The site on this N-acetyltransferase domain-containing protein from Bacteroidota poses a problem of mixed chemistry. Its strands and loops present lysines and carboxylates side by side, with aromatic rings among them, so a binder has to cover nonpolar surface while compensating charged groups for the water it displaces. The binder here is a nanobody of 120 residues. All structures and mutational effects come from computation, and none has been measured.

Target sequence: MEIKHFNGDKKGQFEAFSDEEKAGLMTYKWYDDHCITIDHTEVYSSFEGKGVGKKLIVEGVAYARKNDLKIRPTCPFAKKYLERTSDYDDVLY

Starting nanobody: QVQLQESGGGLVQPGGSLRLSCAASGSDFIITQTGWYRQDPGKGRELVALIDSDDEAYYAGSVKGRFTISRDNAKNTVYLEMSSLKPEDTAVYYCNAVAKDPNGGVYAFWGQGTQVTVSS

Folding the sequences together gives this model.
């Protein structure tokens, strides 16, 4: 499974691909120059139960760590995933 | 079910322009995102541009400033205006739509692809 990242000026997204099929989407909005709000995570219906949501979040964390960003997780899935452990305290806003 | 019909591809010289169209049809689905992807032989599909339901446009860095995506809701059609074309833009271009069915299921639909060739 491959995660592709597209960053725009106001918004961005991560897309999960299984071969040539879209499996999921995670969107974010820039809150400021150093913080993104992850506001939506969607696992496409044919790919439920395959860990797609986790792979998307992990890629978002890697992006934040590499670029010294903080994450505001307003999406319920992202919020639960990032806040249930201290492993992500370095990127939580 | 959503069906996507692409048009507008072809052969063009470097520096030239093309306009791709993606007409959507079908019933019982609400399209939430439409985009253009391109593919070289033996590689995965690469995002070129997309437009969401709020009419926010997003571009790959390699095409930003040269390509413009837009939507005509009355015609259920999304356009990709391509200018300043380079040989690197040669690819099969695919339209993709993400849509929700009446039960809230989310699916992606692909067109058949249209060839864009930038060569002298």
């Amino acid at each position: 499974m491959e995660i592709k990242h597209f960053n725009g000026d106001k918004k961005g997204q991560f897309e999960a691909f299984s071969d040539e099929e879209k499996a999921g989407l995670m969107t974010y909005k820039w809150y400021d120059d150093h913080c993104i709000t992850i506001d939506h995570t969607e696992v496409y219906s044919s790919f439920e139960g395959k860990g797609v949501g986790k792979k998307l979040i992990v890629e978002g964390v890697a992006y934040a760590r590499k670029n010294d960003l903080k994450i505001r997780p307003t999406c319920p899935f992202a919020k639960k995933y990032l806040e249930r452990t201290s492993d992500y305290d370095d990127v939580l806003y | 079910q959503v069906q996507l019909q692409e048009s507008g591809g072809g052969l063009v010289q470097p520096g030239g322009s093309l306009r791709l169209s993606c007409a959507a049809s079908g019933s019982d689905f609400i399209i939430t995102q439409t985009g253009w992807y391109r593919q070289d032989p033996g590689k995965g599909r690469e995002l070129v541009a997309l437009i969401d339901s709020d009419d926010e446009a997003y571009y790959a860095g390699s095409v930003k400033g040269r390509f413009t995506i837009s939507r005509d809701n009355a015609k259920n059609t999304v356009y990709l205006e391509m200018s300043s074309l380079k040989p690197e833009d040669t690819a099969v271009y695919y339209c993709n739509a993400v849509a929700k069915d009446p039960n809230g299921g989310v699916y992606a639909f692909w067109g058949q692809g249209t060839q864009v060739t930038v060569s002298s």

Numbering runs sequentially along each chain and follows no antibody scheme. In the starting model, CDR2 surrounds target K11: binder D52 and D54 form salt bridges with it, while binder Y58 hydrogen-bonds to it and lies against target F6. Binder Y37 and N96 hydrogen-bond to target K22, and CDR3 residues V98, V106 and A108 gather around target Y44. Each step is built on and compared with the reference, the best design so far, which is initially this nanobody.

Step 1 makes V106→A in CDR3, and the variant's predicted grip on the target is no tighter or looser than before. Like valine, alanine rests against target E42 and Y44 and hydrogen-bonds through its backbone to target S45. These contacts apparently do not need valine's methyl groups. The reference keeps valine.

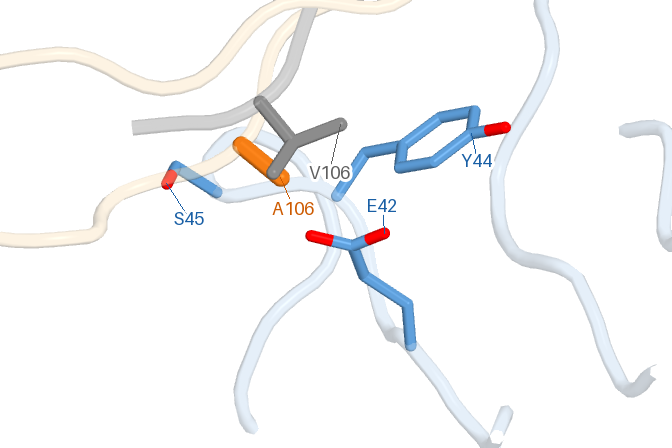
V106→A beside target E42, Y44 and S45, with the old side chain in gray, the new one in orange and target residues in blue. Here and below, any dashes link polar atoms that lie close in one sampled model; some don't hold up in repeat predictions, and the text doesn't count them.

Step 2 makes Y59→V in CDR2, and predicted binding is on par with that of the reference, which stays in place. The tyrosine only grazes target F6, and valine makes no lasting contact. Binder E56 also loses its packing against target K11, at no evident cost.

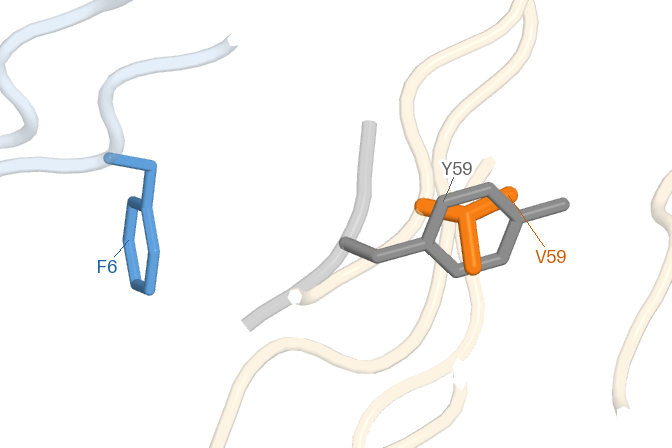
Y59→V, shown with target F6.

Step 3 combines V106→A with A108→D, a change computed to be neutral for binding. Position 106 again keeps its contacts, aspartate takes alanine's place against target K22 and Y44, and binder Y37 gains packing against target E15. The carboxylate is accommodated but forms no salt bridge with the lysine. Neither mutation is kept.

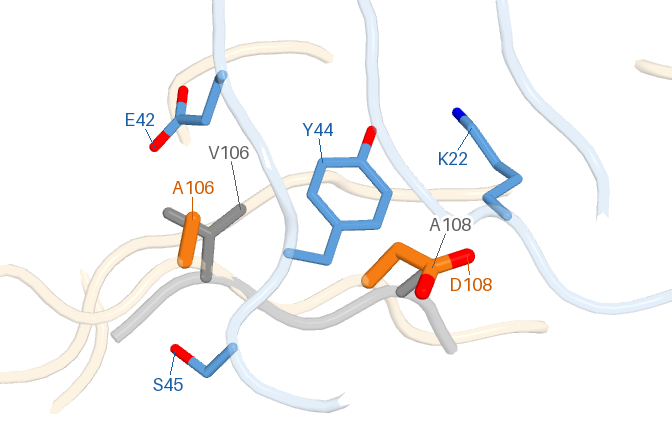
V106→A and A108→D, shown with target K22, E42, Y44 and S45.

Step 4 pairs D28→G in CDR1 with N103→H in CDR3, and of the reference and this variant, neither is predicted to be the better binder. Neither position holds a steady contact with the target before or after mutation, which probably explains the indifference. The reference stands.

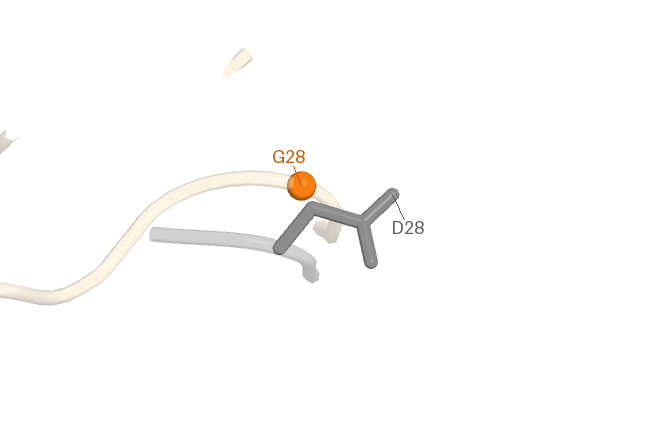
D28→G, with no target residue near enough to be drawn.

Step 5 introduces N96→K and V98→K in CDR3, which would seem to leave predicted affinity lower. In the reference, binder N96 hydrogen-bonds to target K22 and binder V98 sits against target Y44. The variant cannot be placed reliably on the target, so its contacts are unknown. Two long, positive side chains near target K22 could cause repulsion or crowding, but their effects cannot be separated here. Both are discarded.

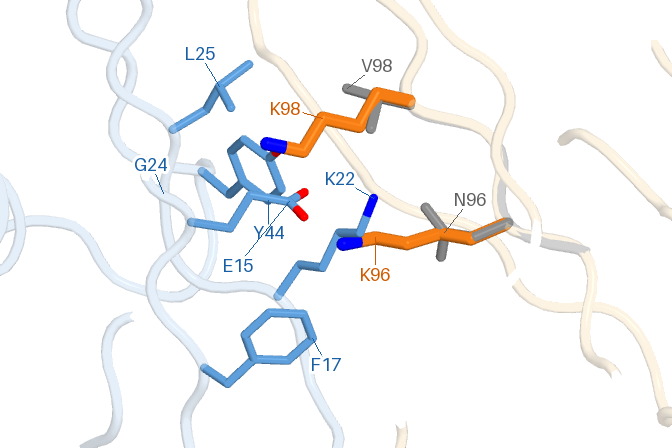
N96→K and V98→K laid onto the earlier design's pose, with target E15, F17, K22, G24, L25 and Y44.

Step 6 makes D54→Q in CDR2, and the modelled grip is about as tight as before. The salt bridge to target K11 disappears, and glutamine finds no steady partner. That bridge appears dispensable, perhaps because binder D52 pairs with the same lysine. The reference retains aspartate.

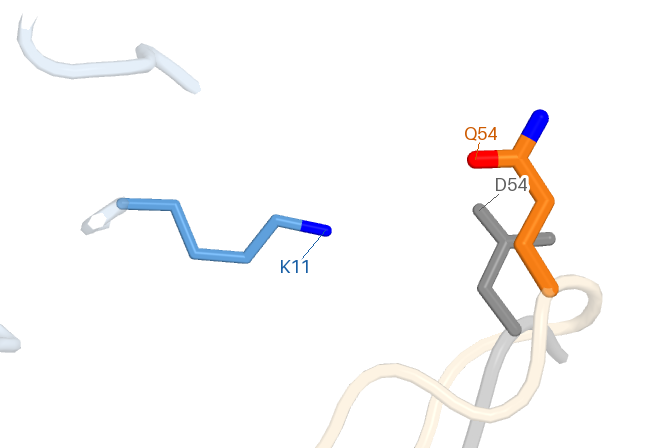
D54→Q, shown with target K11.

Step 7 makes Y59→K, after which binding is expected to match that of the reference. Lysine brushes target F6 as lightly as tyrosine does, and its charge gains no partner on the target. The mutation is not adopted at this step.

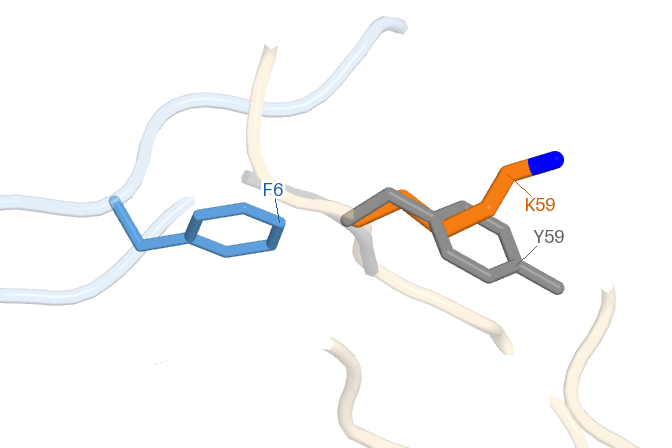
Y59→K, shown with target F6.

Step 8 makes Y59→L, and the computed verdict is neutral for binding. Leucine also stays at the margin of target F6, and new packing between binder L50 and target Q13 brings no discernible benefit. The starting design, still the reference, thus seems insensitive to whether position 59 is aromatic, aliphatic or positively charged.

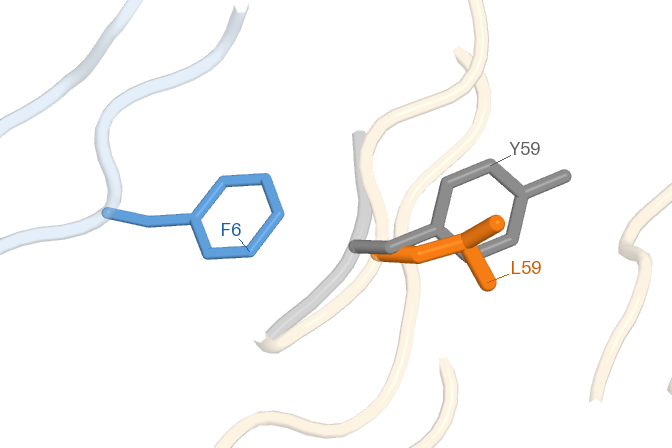
Y59→L, shown with target F6.

Step 9 combines Y58→D in CDR2 with V106→M in CDR3, and of the two designs, the variant is predicted to bind better. Aspartate gives up tyrosine's hydrogen bond to target K11 but still lies against target F6 and K11, and it adds contact with target G8 and a hydrogen bond to the backbone of target D9. Methionine preserves valine's contacts and extends to target L25. Elsewhere, binder K64 gains packing against target D9, while binder E56 loses its packing against target K11.

A short carboxylate is well suited to accepting hydrogen bonds from a loop's backbone amides, and a flexible nonpolar chain can reach a leucine that valine cannot. Either could contribute, and this step does not separate them. Both mutations enter the new reference.

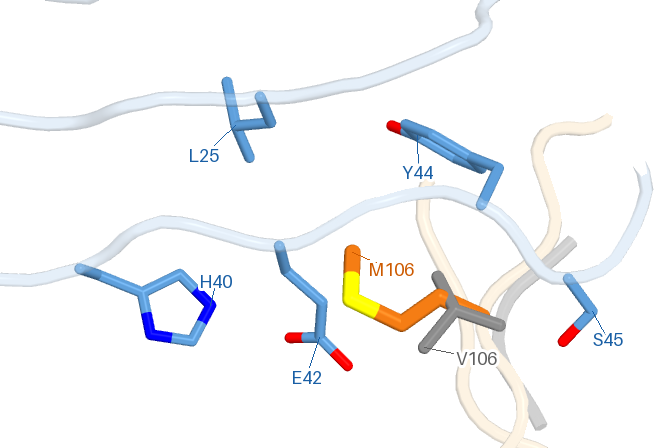
V106→M, shown with target L25, H40, E42, Y44 and S45.

Step 10 makes L50→F in CDR2, which appears to lower the computed affinity. Leucine only skims target F6 and Q13, whereas phenylalanine presses against target F6 and K11. However, binder D58 loses its packing against that lysine. The ring may win its contacts by disturbing a more useful neighbouring arrangement, and leucine is retained.

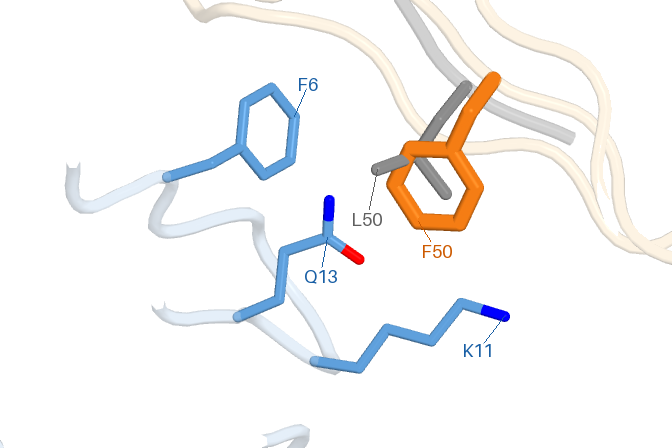
L50→F, shown with target F6, K11 and Q13.

Step 11 makes V98→I, and the predicted grip is looser than before. Valine fits against target Y44, while isoleucine makes only glancing contact with target K22, L25 and Y44. The backbone-to-backbone hydrogen bond between binder M106 and target S45 is lost as well. One extra carbon is plausibly enough to shift CDR3 from its seat, and the mutation is rejected.

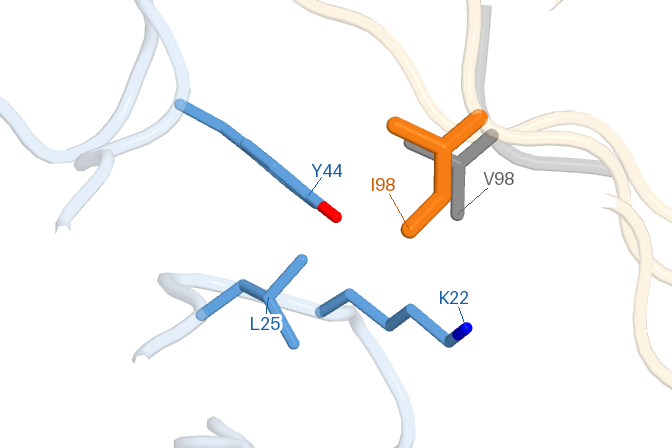
V98→I, shown with target K22, L25 and Y44.

Step 12 makes D52→Y in CDR2, and modelled binding is worse than that of the reference. Tyrosine lies along target K11 but cannot replace the salt bridge. Packing is also lost between binder D58 and target K11, and between binder K64 and target D9. Compared with step 6, this suggests that D52 is the more important of the two bridging aspartates, although the ring's bulk may share the blame. Aspartate stays.

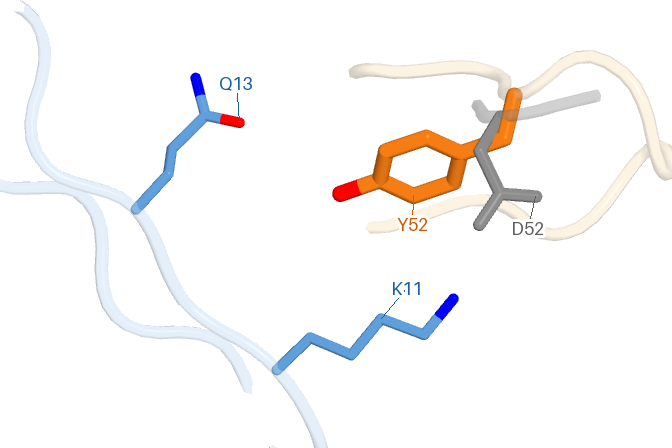
D52→Y, shown with target K11 and Q13.

Step 13 pairs M106→A with Y107→H, a change predicted to be neutral for binding. Alanine loses target L25 and one hydrogen bond to target S45, but keeps the backbone-to-backbone bond and its contacts with target E42 and Y44. Histidine only brushes target Y44 and S45, where tyrosine rests against the serine, and binder Y37 gains packing against target E15. Unless these changes offset one another, methionine's reach matters little, which points indirectly to D58 in step 9. The reference is unchanged.

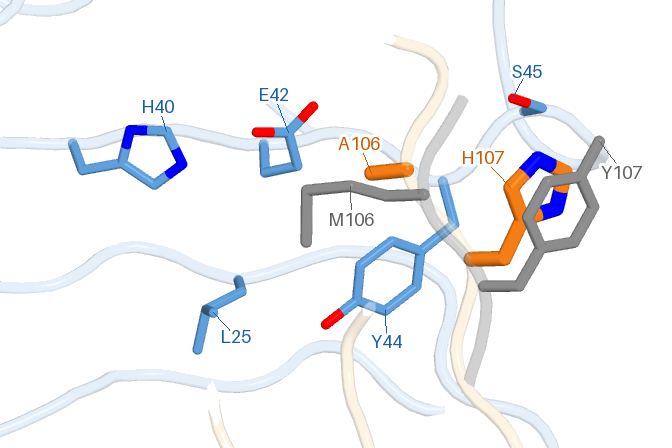
M106→A and Y107→H, shown with target L25, H40, E42, Y44 and S45.

Step 14 makes A108→L, and of the two designs, the reference is by far the better predicted binder. Alanine sits against target K22 and Y44, whereas the leucine variant yields no dependable placement and is dropped. Since aspartate is tolerated here in step 3, the space can evidently hold more than a methyl group. The likely difficulty is leucine's greater, wholly nonpolar bulk beside the lysine.

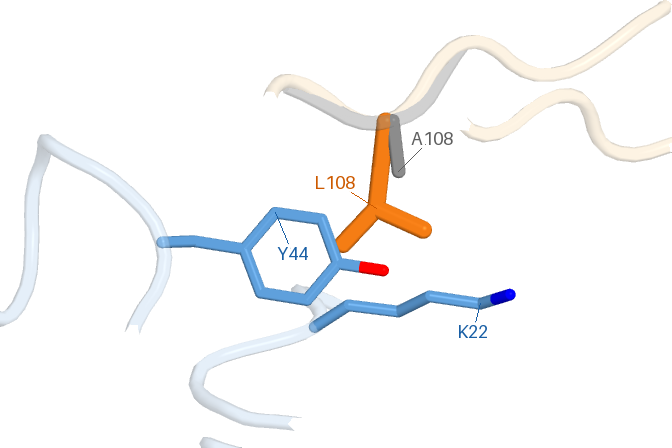
A108→L laid onto the earlier design's pose, with target K22 and Y44.

Step 15 makes Y59→K again, now alongside binder D58 and M106, and it would seem to leave predicted affinity higher. Lysine, like tyrosine, has only faint contact with target F6, N7 and G8, so its own contacts do not explain the gain. Nearby, binder L47 gains packing against target Q13, and binder D58 adds a hydrogen bond to the backbone of target K11 despite coming close to the like charge of target D9. Lysine may help settle the aspartate against this loop, which would fit its lack of effect in step 7, where position 58 is tyrosine. This variant becomes the reference.

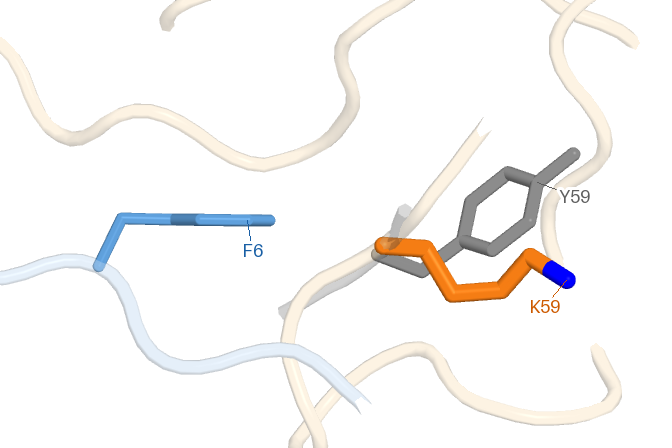
Y59→K, shown with target F6.

Step 16 makes N96→D, and the expected grip is neither tighter nor looser. A hydrogen bond to target K22 becomes a salt bridge. The added attraction may be cancelled by the cost of stripping water from a carboxylate, and the reference keeps asparagine.

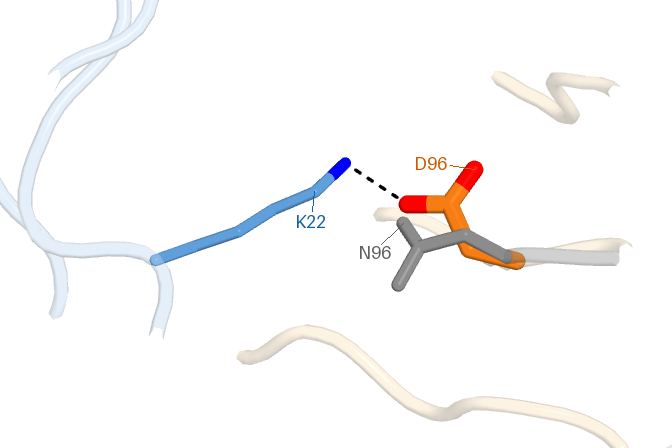
N96→D, shown with target K22.

Step 17 makes K59→M, and computed binding falls below that of the reference. Methionine grazes target F6 but no longer target N7 or G8. Binder D58 loses both its hydrogen bond to the backbone of target K11 and its closeness to the charge of target D9, reversing changes seen in step 15. Methionine is similar in length to lysine but uncharged, which supports an indirect role for the positive charge. Lysine is retained.

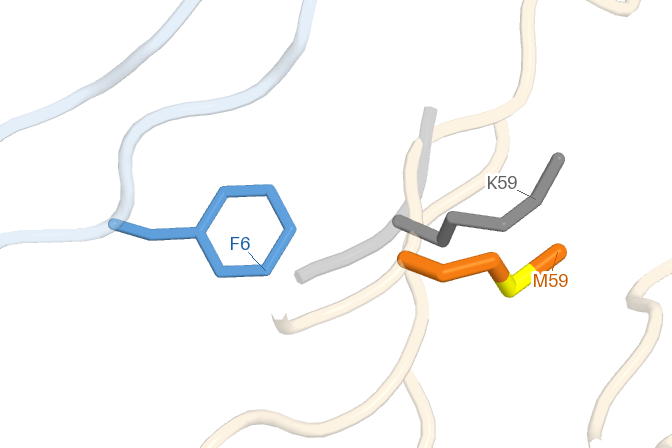
K59→M, shown with target F6.

Step 18 makes K100→H in CDR3, and the predicted effect is strongly stabilizing for binding. Lysine's salt bridge with target E42 gives way to a histidine that both hydrogen-bonds to the glutamate and lies against it. Binder M106 meanwhile exchanges contact with target L25 for target V43. A compact ring that supplies a hydrogen bond and surface contact together may be worth more than an ion pair on a flexible chain. The mutation is kept.

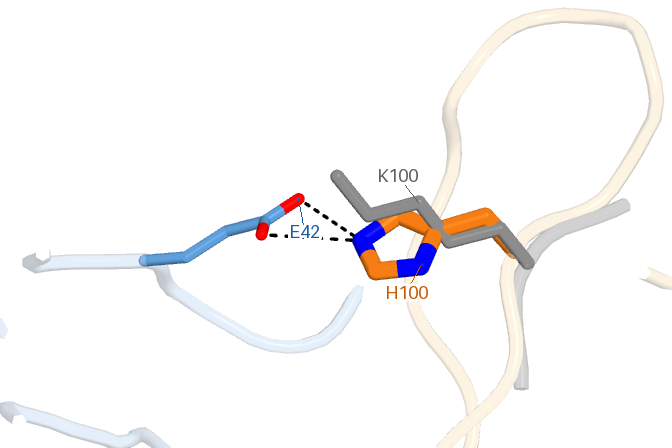
K100→H, shown with target E42.

The best design overall is the product of step 18, which carries Y58→D, Y59→K, K100→H and V106→M. It is predicted to bind far better than the starting nanobody, and its interface is modelled with confidence.

Final nanobody: QVQLQESGGGLVQPGGSLRLSCAASGSDFIITQTGWYRQDPGKGRELVALIDSDDEADKAGSVKGRFTISRDNAKNTVYLEMSSLKPEDTAVYYCNAVAHDPNGGMYAFWGQGTQVTVSS

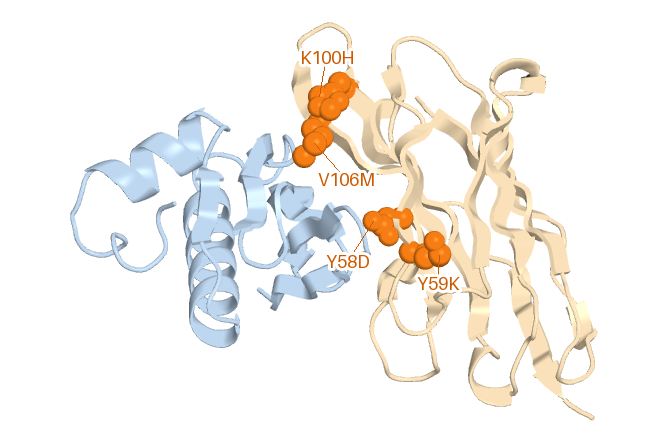
The whole final complex, with the target in pale blue, the binder in pale orange and the side chains that differ from the start as orange spheres.

Along the target stretch from F6 to K11, the predictions favor short acidic side chains in CDR2: binder D52 to pair with target K11, and binder D58 to hydrogen-bond to the backbone of target D9, K10 and K11. They favor lysine at binder position 59 once D58 and M106 are present, and leucine over phenylalanine at position 50. Along target E42 to S45, they favor histidine at binder position 100, valine at 98, a small residue at 108, and a backbone at 106 that pairs with target S45, with some freedom in the side chain. Target K22 accepts either asparagine or aspartate at binder position 96. The polar contacts of binder Q33, Y37 and K64 are present in both the starting and final models, although no step tests them.

The predictions disfavor aromatic bulk at binder positions 50 and 52, larger aliphatic side chains at 98 and 108, and lysines placed together at 96 and 98. Salt bridges alone are a poor guide at this site, where the modelled preference is for compact side chains that make hydrogen bonds without displacing their neighbours.